The starting design was a 117-residue nanobody directed at a GIY-YIG domain-containing protein from Verrucomicrobiota.

Target sequence: MASVYILQGTTGRYYIGCTEDIEKRVTRHNSGMVHSTKRIGLPVSLIAYCNVEDMAKARTLEAKLKSWKNSKKALQCIRSFNP

Starting nanobody: QVQLQESGGGLVQPGGSLRLSCAASGSSFRILTNGWYRQAPGKQRELVAAIFSDGFTLYADSVKGRFTISRDNAKNTVYLQMNSLKPEDTAVYYCTALLEDSGRRYWGQGTQVTVSS

Predicted complex (target, then binder):
Amino acid sequence: MASVYILQGTTGRYYIGCTEDIEKRVTRHNSGMVHSTKRIGLPVSLIAYCNVEDMAKARTLEAKLKSWKNSKKALQCIRSFNP
Amino acid sequence: QVQLQESGGGLVQPGGSLRLSCAASGSSFRILTNGWYRQAPGKQRELVAAIFSDGFTLYADSVKGRFTISRDNAKNTVYLQMNSLKPEDTAVYYCTALLEDSGRRYWGQGTQVTVSS
């Protein structure tokens, strides 16, 4: 099992990623050791996620969401998978 | 604006198969995803399968390899082929559509699937 997730930083900007362990990944982002999320302002909040079958599916979904270049659309999509 | 109608539910023995259908009707609309959810008594509603307009699919671990989601664009209909059914698949199954432009999600009324000897 893997997850695709959306973080929001203190700047209000979003980050889309995927992981096999969402708790560890969010902790790592907030440790200040992840360059890509330092840009959006720490601490980051996990504002949405969904579980998928495996990392291959997660990477494909992550790429699809990023290709839309539309954070609102990505957020709506991810939230739709969690009733 | 959009109406979804499920069909194909029923009573089936363990190991059996069912095919659920979800027909969409209403005003002009573009669908981003279609999905199937299920809810057993006393349980939370859970995602079973989803399909994107480009054919990308997602499945819950519990149904992977047994269920197949598909879509017929000409009929505006989404299907869930359920094979190797187990008693734990017993639930009300709901179809959904997430609209691309508005971001609104619509739900069907649900269809009962019961897997029992």

All structures and binding outcomes here were predictions, unsupported by experimental measurement. Residues are numbered sequentially along each chain, not by an antibody scheme.

The nanobody sat against the target's C-terminal helices. Its CDR2 residues Phe52 and Phe56 lay along the helix bearing target Leu61 and Lys64, while binder Tyr37, Leu47, Ala50, Phe52 and Leu58 surrounded target Phe81. CDR3 reached target Lys73 and Ser80.

## Variant 1

Threonine 33 to serine (CDR1), tyrosine 59 to phenylalanine (CDR2) and serine 102 to tyrosine (CDR3) were combined. Thr33 had grazed target Phe81, Tyr59 had packed against target Glu53 with a backbone hydrogen bond, and Ser102 had grazed target Gln76. Against the starting design, the variant was predicted to be a poorer binder. Phe59 kept only the hydrogen bond, Ser33 made no steady contact, and binder Phe52 lost target Leu61 and Trp68. Looser packing may have been responsible.

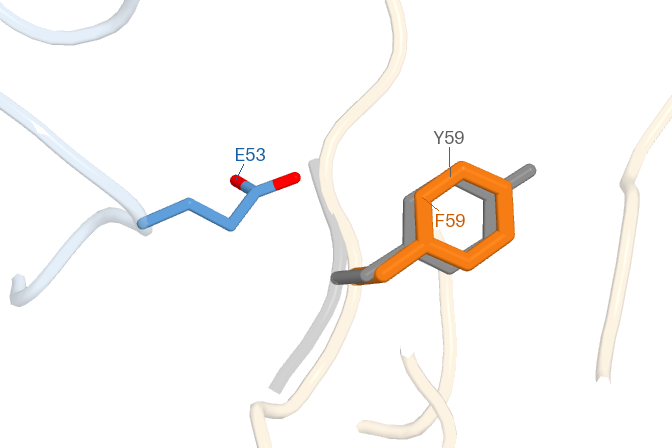
Tyrosine 59 to phenylalanine beside target Glu53, with the old side chain gray, the new one orange and target residues blue. Here and below, any dashes link polar atoms that lie close in one sampled model; the description keeps to bonds found in a majority of the models.

## Variant 2

Glutamate 100 to tyrosine replaced a CDR3 residue that packed against target Lys73 and formed a salt bridge with it. Modelling indicated impaired binding. Tyr100 kept the packing and made a backbone hydrogen bond to the lysine, but these apparently could not replace the charge pair.

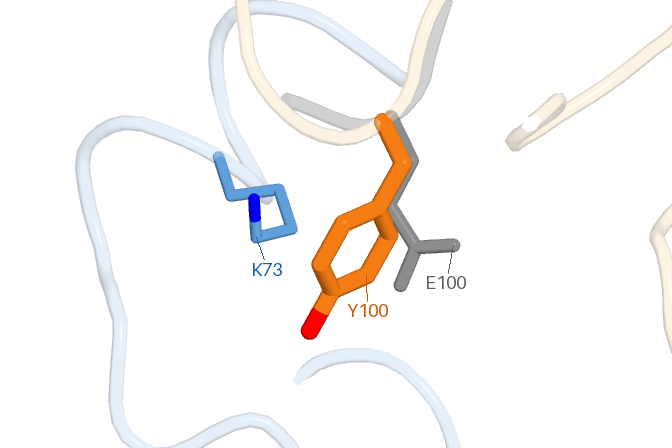
Glutamate 100 to tyrosine beside target Lys73.

## Variant 3

Leucine 32 to aspartate (CDR1) accompanied serine 102 to asparagine and glycine 103 to tyrosine (CDR3). Leu32 had rested on target Trp68 and Lys73; the other two had brushed target Gln76. After these substitutions, the binder showed a large loss in predicted affinity and could not be placed reliably. A carboxylate against tryptophan was plausibly costly, although no substitution was isolated.

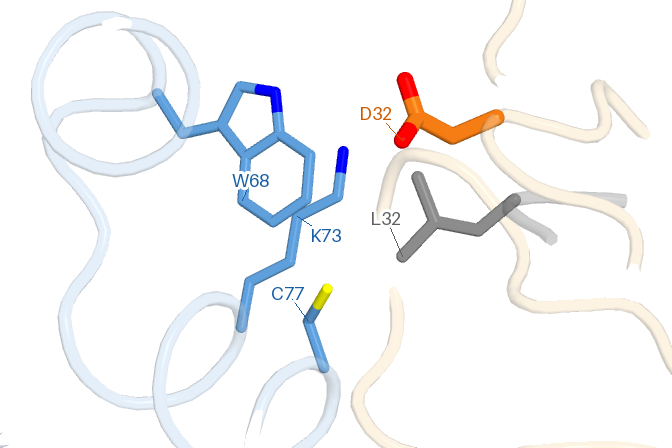
Leucine 32 to aspartate with target Trp68, Lys73 and Cys77.

## Variant 4

Aspartate 54 to serine (CDR2) was paired with arginine 105 to leucine (CDR3). Asp54 had formed a salt bridge with target Lys64, and Arg105 had packed against target Ser80 and hydrogen-bonded to its backbone. Here the pair lowered predicted binding. Ser54 offered the lysine only a hydrogen bond, and Leu105 kept only the packing. Either polar loss could have outweighed the new contacts with target Cys77 and Pro83 elsewhere.

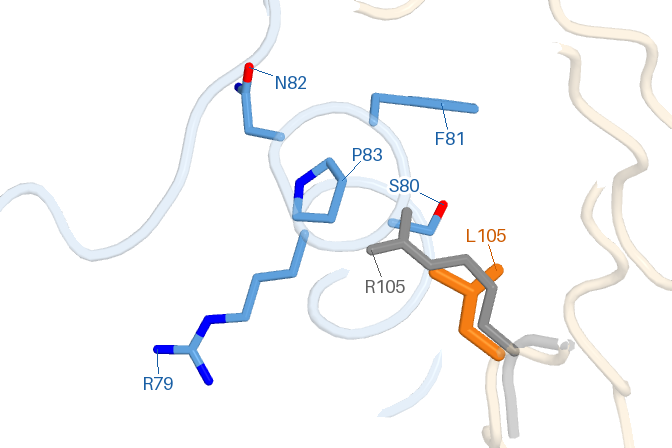
Arginine 105 to leucine with target Arg79 through Pro83.

## Variant 5

Phenylalanine 52 to serine came with glutamate 100 to lysine. Phe52 had touched target Leu61, Lys64, Trp68, Cys77 and Phe81, while Glu100 had paired with target Lys73. Adding these substitutions was expected to make binding far weaker, and no dependable pose emerged. Removing the central ring and putting like charges together were both likely liabilities.

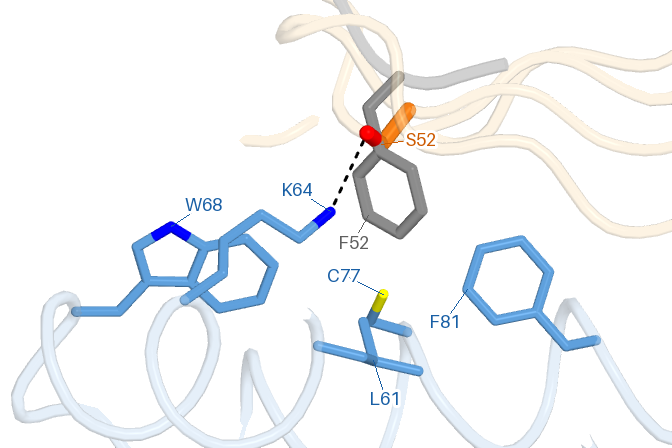
Phenylalanine 52 to serine with target Leu61, Lys64, Trp68, Cys77 and Phe81.

## Variant 6

Alanine 50 to phenylalanine, aspartate 54 to glutamine and phenylalanine 56 to leucine all fell in CDR2. Ala50 had touched target Phe81, Asp54 had paired with target Lys64, and Phe56 had covered target Lys57, Thr60, Leu61 and Lys64. The computed verdict was strongly detrimental, with the binding mode unresolved. Crowding at position 50, lost charge at 54 or reduced coverage at 56 could each have contributed.

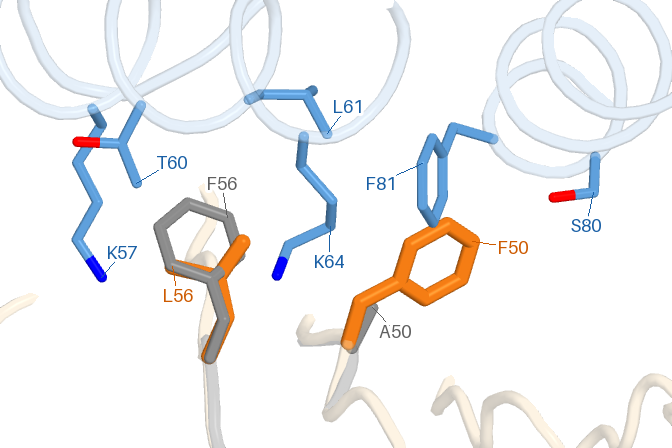
Phenylalanine 56 to leucine and alanine 50 to phenylalanine, laid onto the earlier pose, with target Lys57, Thr60, Leu61, Lys64 and Phe81.

## Variant 7

Threonine 57 to glutamate and leucine 58 to valine (CDR2) joined leucine 98 to methionine (CDR3). Thr57 had hydrogen-bonded to target Lys57 through backbone and side chain, Leu58 had touched target Val52 and Phe81, and Leu98 had touched target Ser80. Against the best design so far, this was predicted to be a much poorer binder. Without a trustworthy pose, contacts offered no explanation.

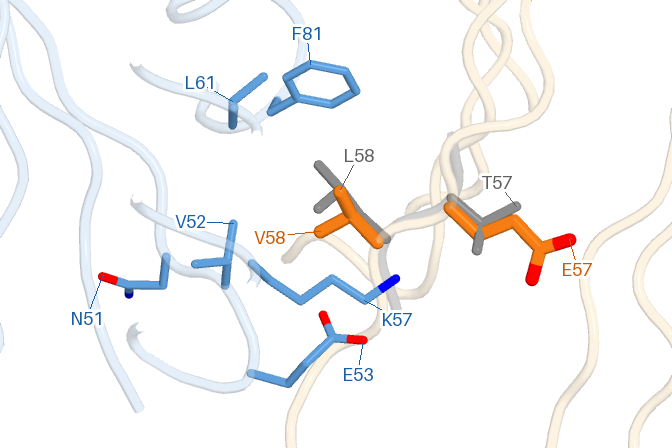
Leucine 58 to valine and threonine 57 to glutamate with target Val52, Lys57 and Phe81.

## Variant 8

Glycine 103 to leucine added a side chain where CDR3 had only skimmed target Gln76. Modelling indicated improved binding, and the substitution was carried forward. Leu103 packed against target Lys72, Lys73 and Gln76, whose aliphatic stems probably suited a nonpolar partner. The predicted gain came despite a lost salt bridge between binder Lys64 and target Asp54.

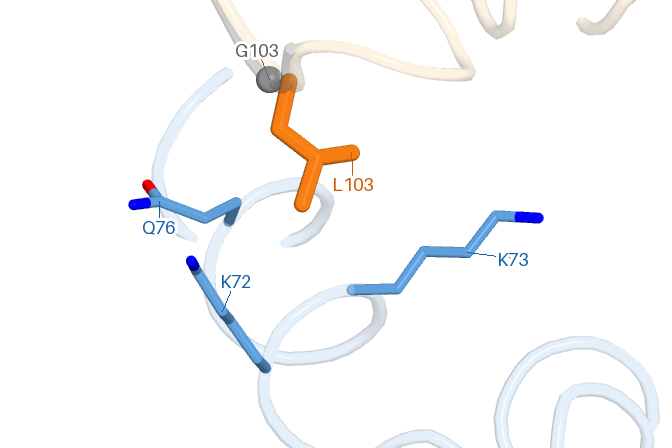
Glycine 103 to leucine with target Lys72, Lys73 and Gln76.

## Variant 9

Serine 28 to asparagine (CDR1) was combined with leucine 98 to phenylalanine and aspartate 101 to glutamate (CDR3). Only Leu98 had made steady contact, at this stage with target Cys77. After these substitutions, the binder showed a gain in predicted affinity, and all three were kept. Phe98 spanned target Gln76, Cys77 and Ser80, and binder Tyr37 gained a hydrogen bond to the backbone of target Phe81. Asn28 and Glu101 stayed clear of the target, making the larger ring a plausible but unproven cause.

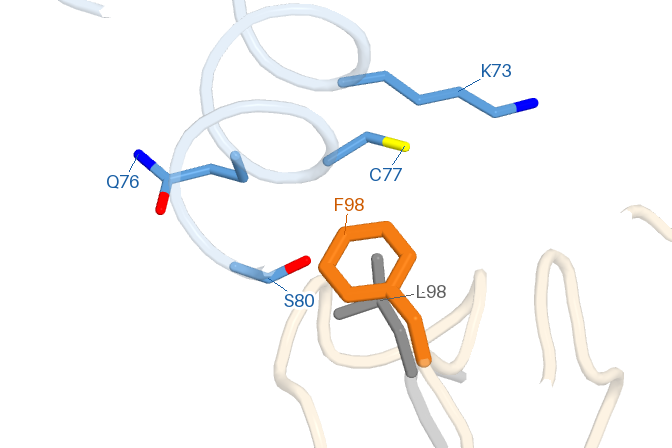
Leucine 98 to phenylalanine with target Lys73, Gln76, Cys77 and Ser80.

## Variant 10

Leucine 58 to arginine was paired with glutamate 100 to tryptophan. Leu58 had rested on target Val52, and Glu100 had formed the salt bridge with target Lys73. Here the pair sharply lowered predicted binding, leaving the pose uncertain. Charge at a nonpolar site and loss of the salt bridge may both have mattered.

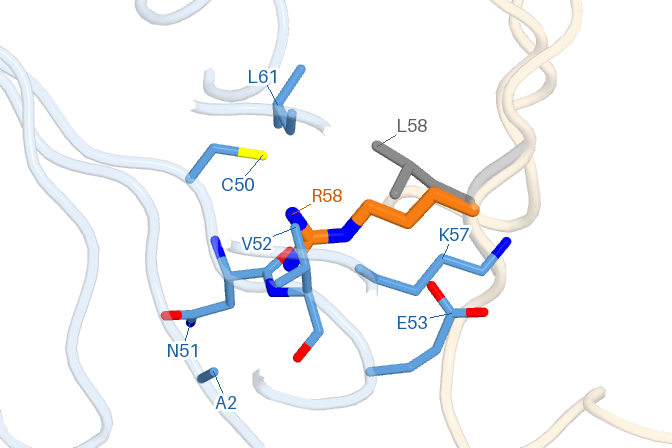
Leucine 58 to arginine, laid onto the earlier pose, with target Val52, Glu53, Lys57 and Leu61.

## Variant 11

Arginine 30 to threonine altered a CDR1 residue without steady target contact. Adding it was expected to make binding essentially no different, and it was not kept. Thr30 likewise stayed off the interface, which probably explained the indifference.

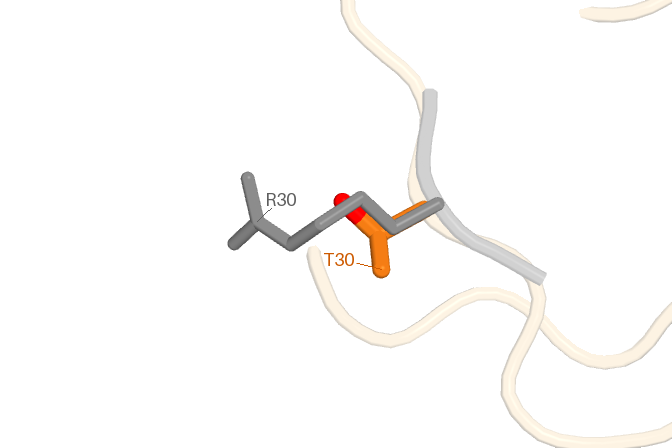
Arginine 30 to threonine, with no target residue close enough to be drawn.

## Variant 12

Phenylalanine 56 to arginine replaced the ring covering target Lys57, Thr60, Leu61 and Lys64. The computed verdict was strongly detrimental. The nanobody adopted a different pose, with Arg56 against target Asn82. The original site probably needed a broad nonpolar face, and its lysines would also have disfavored a cation.

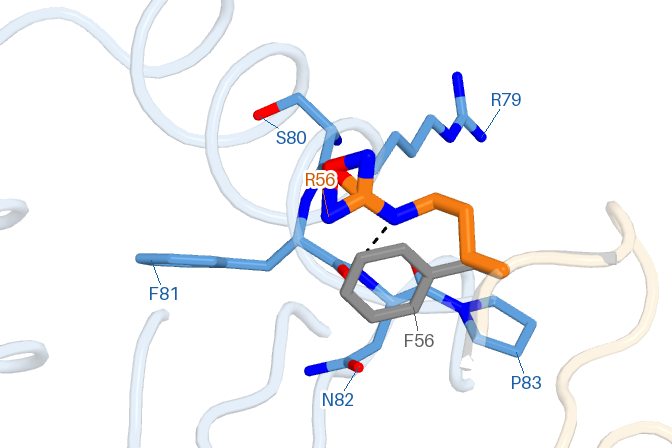
Phenylalanine 56 to arginine, with the old binder laid onto the new pose, beside target Arg79 through Pro83.

## Variant 13

Phenylalanine 56 to aspartate, threonine 57 to tyrosine and phenylalanine 98 to asparagine were combined. Phe56 had covered the helix around target Leu61, Thr57 had hydrogen-bonded to target Lys57, and Phe98 had spanned target Gln76, Cys77 and Ser80. Against the best design so far, the variant was predicted to be a far poorer binder, with no credible placement. Exchanging two packing rings for small polar groups probably removed too much nonpolar surface.

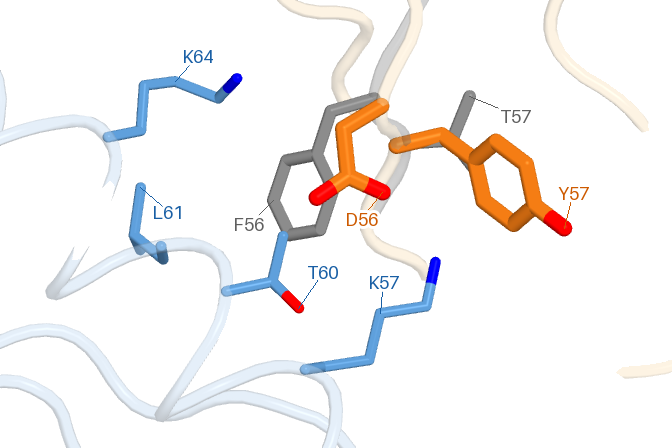
Phenylalanine 56 to aspartate and threonine 57 to tyrosine, laid onto the earlier pose, with target Lys57, Thr60, Leu61 and Lys64.

## Variant 14

Leucine 58 to methionine accompanied arginine 105 to lysine. Leu58 had touched target Val52, while Arg105 had hydrogen-bonded to target Ser80 and packed against it and Phe81. Modelling indicated improved binding, and both were retained. Met58 reached target Val52 and Phe81, restoring a contact lost in variant 9, and Lys105 hydrogen-bonded to the backbone of target Ser80 and Asn82. Either flexible side chain may have fitted better.

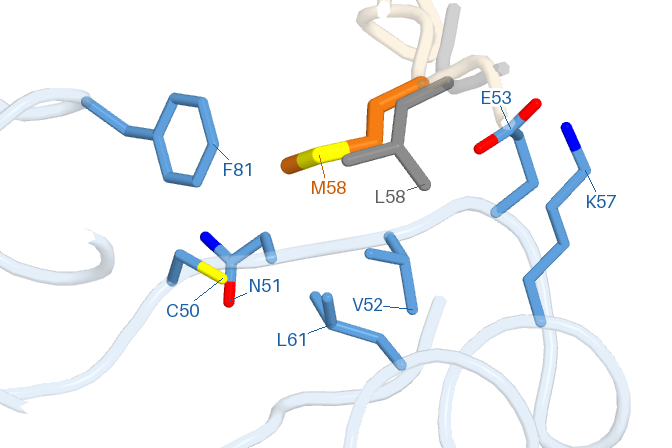
Leucine 58 to methionine with target Val52, Lys57, Leu61 and Phe81.

## Variant 15

Phenylalanine 56 to proline changed the residue lying over target Lys57, Thr60, Leu61 and Lys64. After this substitution, the binder showed a large loss in predicted affinity. Pro56 made no steady contact, binder Thr57 lost its backbone hydrogen bond to target Lys57, and binder Phe52 lost target Trp68. Proline probably distorted CDR2 besides removing the aromatic face.

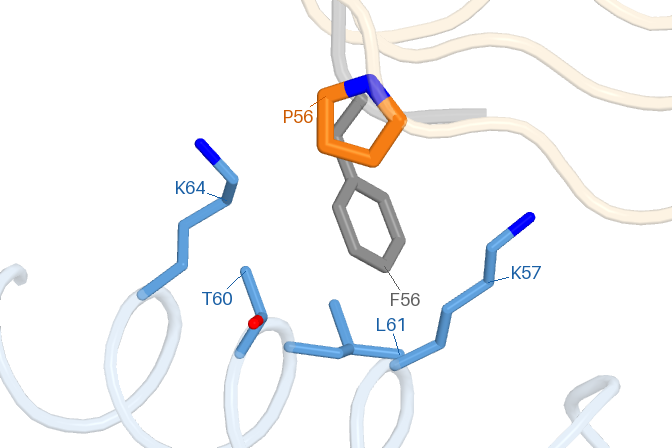
Phenylalanine 56 to proline with target Lys57, Thr60, Leu61 and Lys64.

## Variant 16

Aspartate 54 to asparagine was paired with threonine 57 to serine. Asp54 had formed the salt bridge with target Lys64, and Thr57 had made two kinds of hydrogen bond to target Lys57. Here the pair greatly lowered predicted binding. Asn54 only grazed target Lys64, Ser57 kept just the backbone bond, and binder Phe56 also lost target Lys64. These polar contacts may have helped seat the loop.

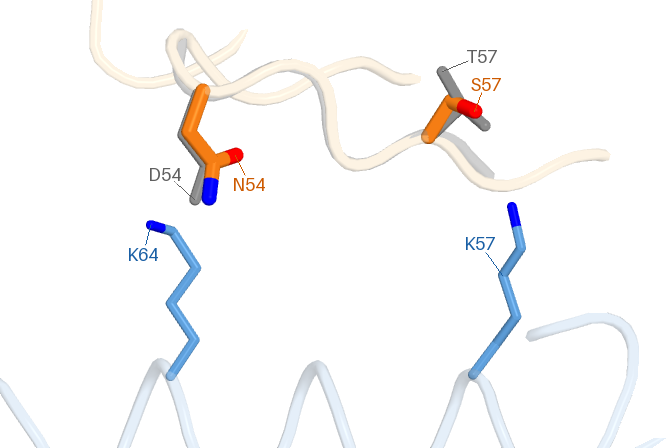
Threonine 57 to serine and aspartate 54 to asparagine with target Lys57 and Lys64.

## Final design and target preferences

Variant 14 was the best overall, with a confidently modelled interface and far better predicted binding than the start. It carried Asn28, Met58, Phe98, Glu101, Leu103 and Lys105.

Final nanobody: QVQLQESGGGLVQPGGSLRLSCAASGSNFRILTNGWYRQAPGKQRELVAAIFSDGFTMYADSVKGRFTISRDNAKNTVYLQMNSLKPEDTAVYYCTAFLEESLRKYWGQGTQVTVSS

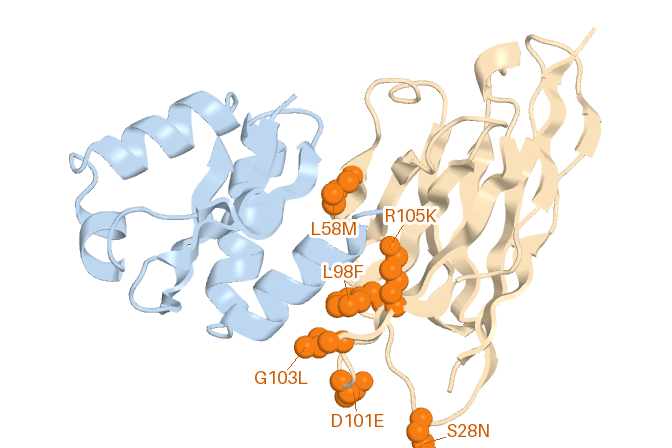
The final complex, with the target pale blue, the binder pale orange and side chains that differ from the start as orange spheres.

The predictions favored an aromatic core, with binder Phe56 on the helix around target Leu61 and Phe52 between that helix and target Phe81. They also favored nonpolar packing from Leu103 against target Lys72, Lys73 and Gln76. Less certainly, because the substitutions came in groups, they supported Leu32 on target Trp68, a small residue at 50, methionine at 58 and phenylalanine at 98.

Around this core, they favored acidic side chains at binder positions 54 and 100, facing target Lys64 and Lys73, threonine at 57 for target Lys57, and a long hydrogen-bond donor at 105 for the backbone at target Ser80. The evidence was clearest for Phe56, Glu100 and Leu103, where single substitutions were tested. The predictions argued against replacing Phe56, neutralizing either acid, or placing charged or small polar groups at the nonpolar packing positions.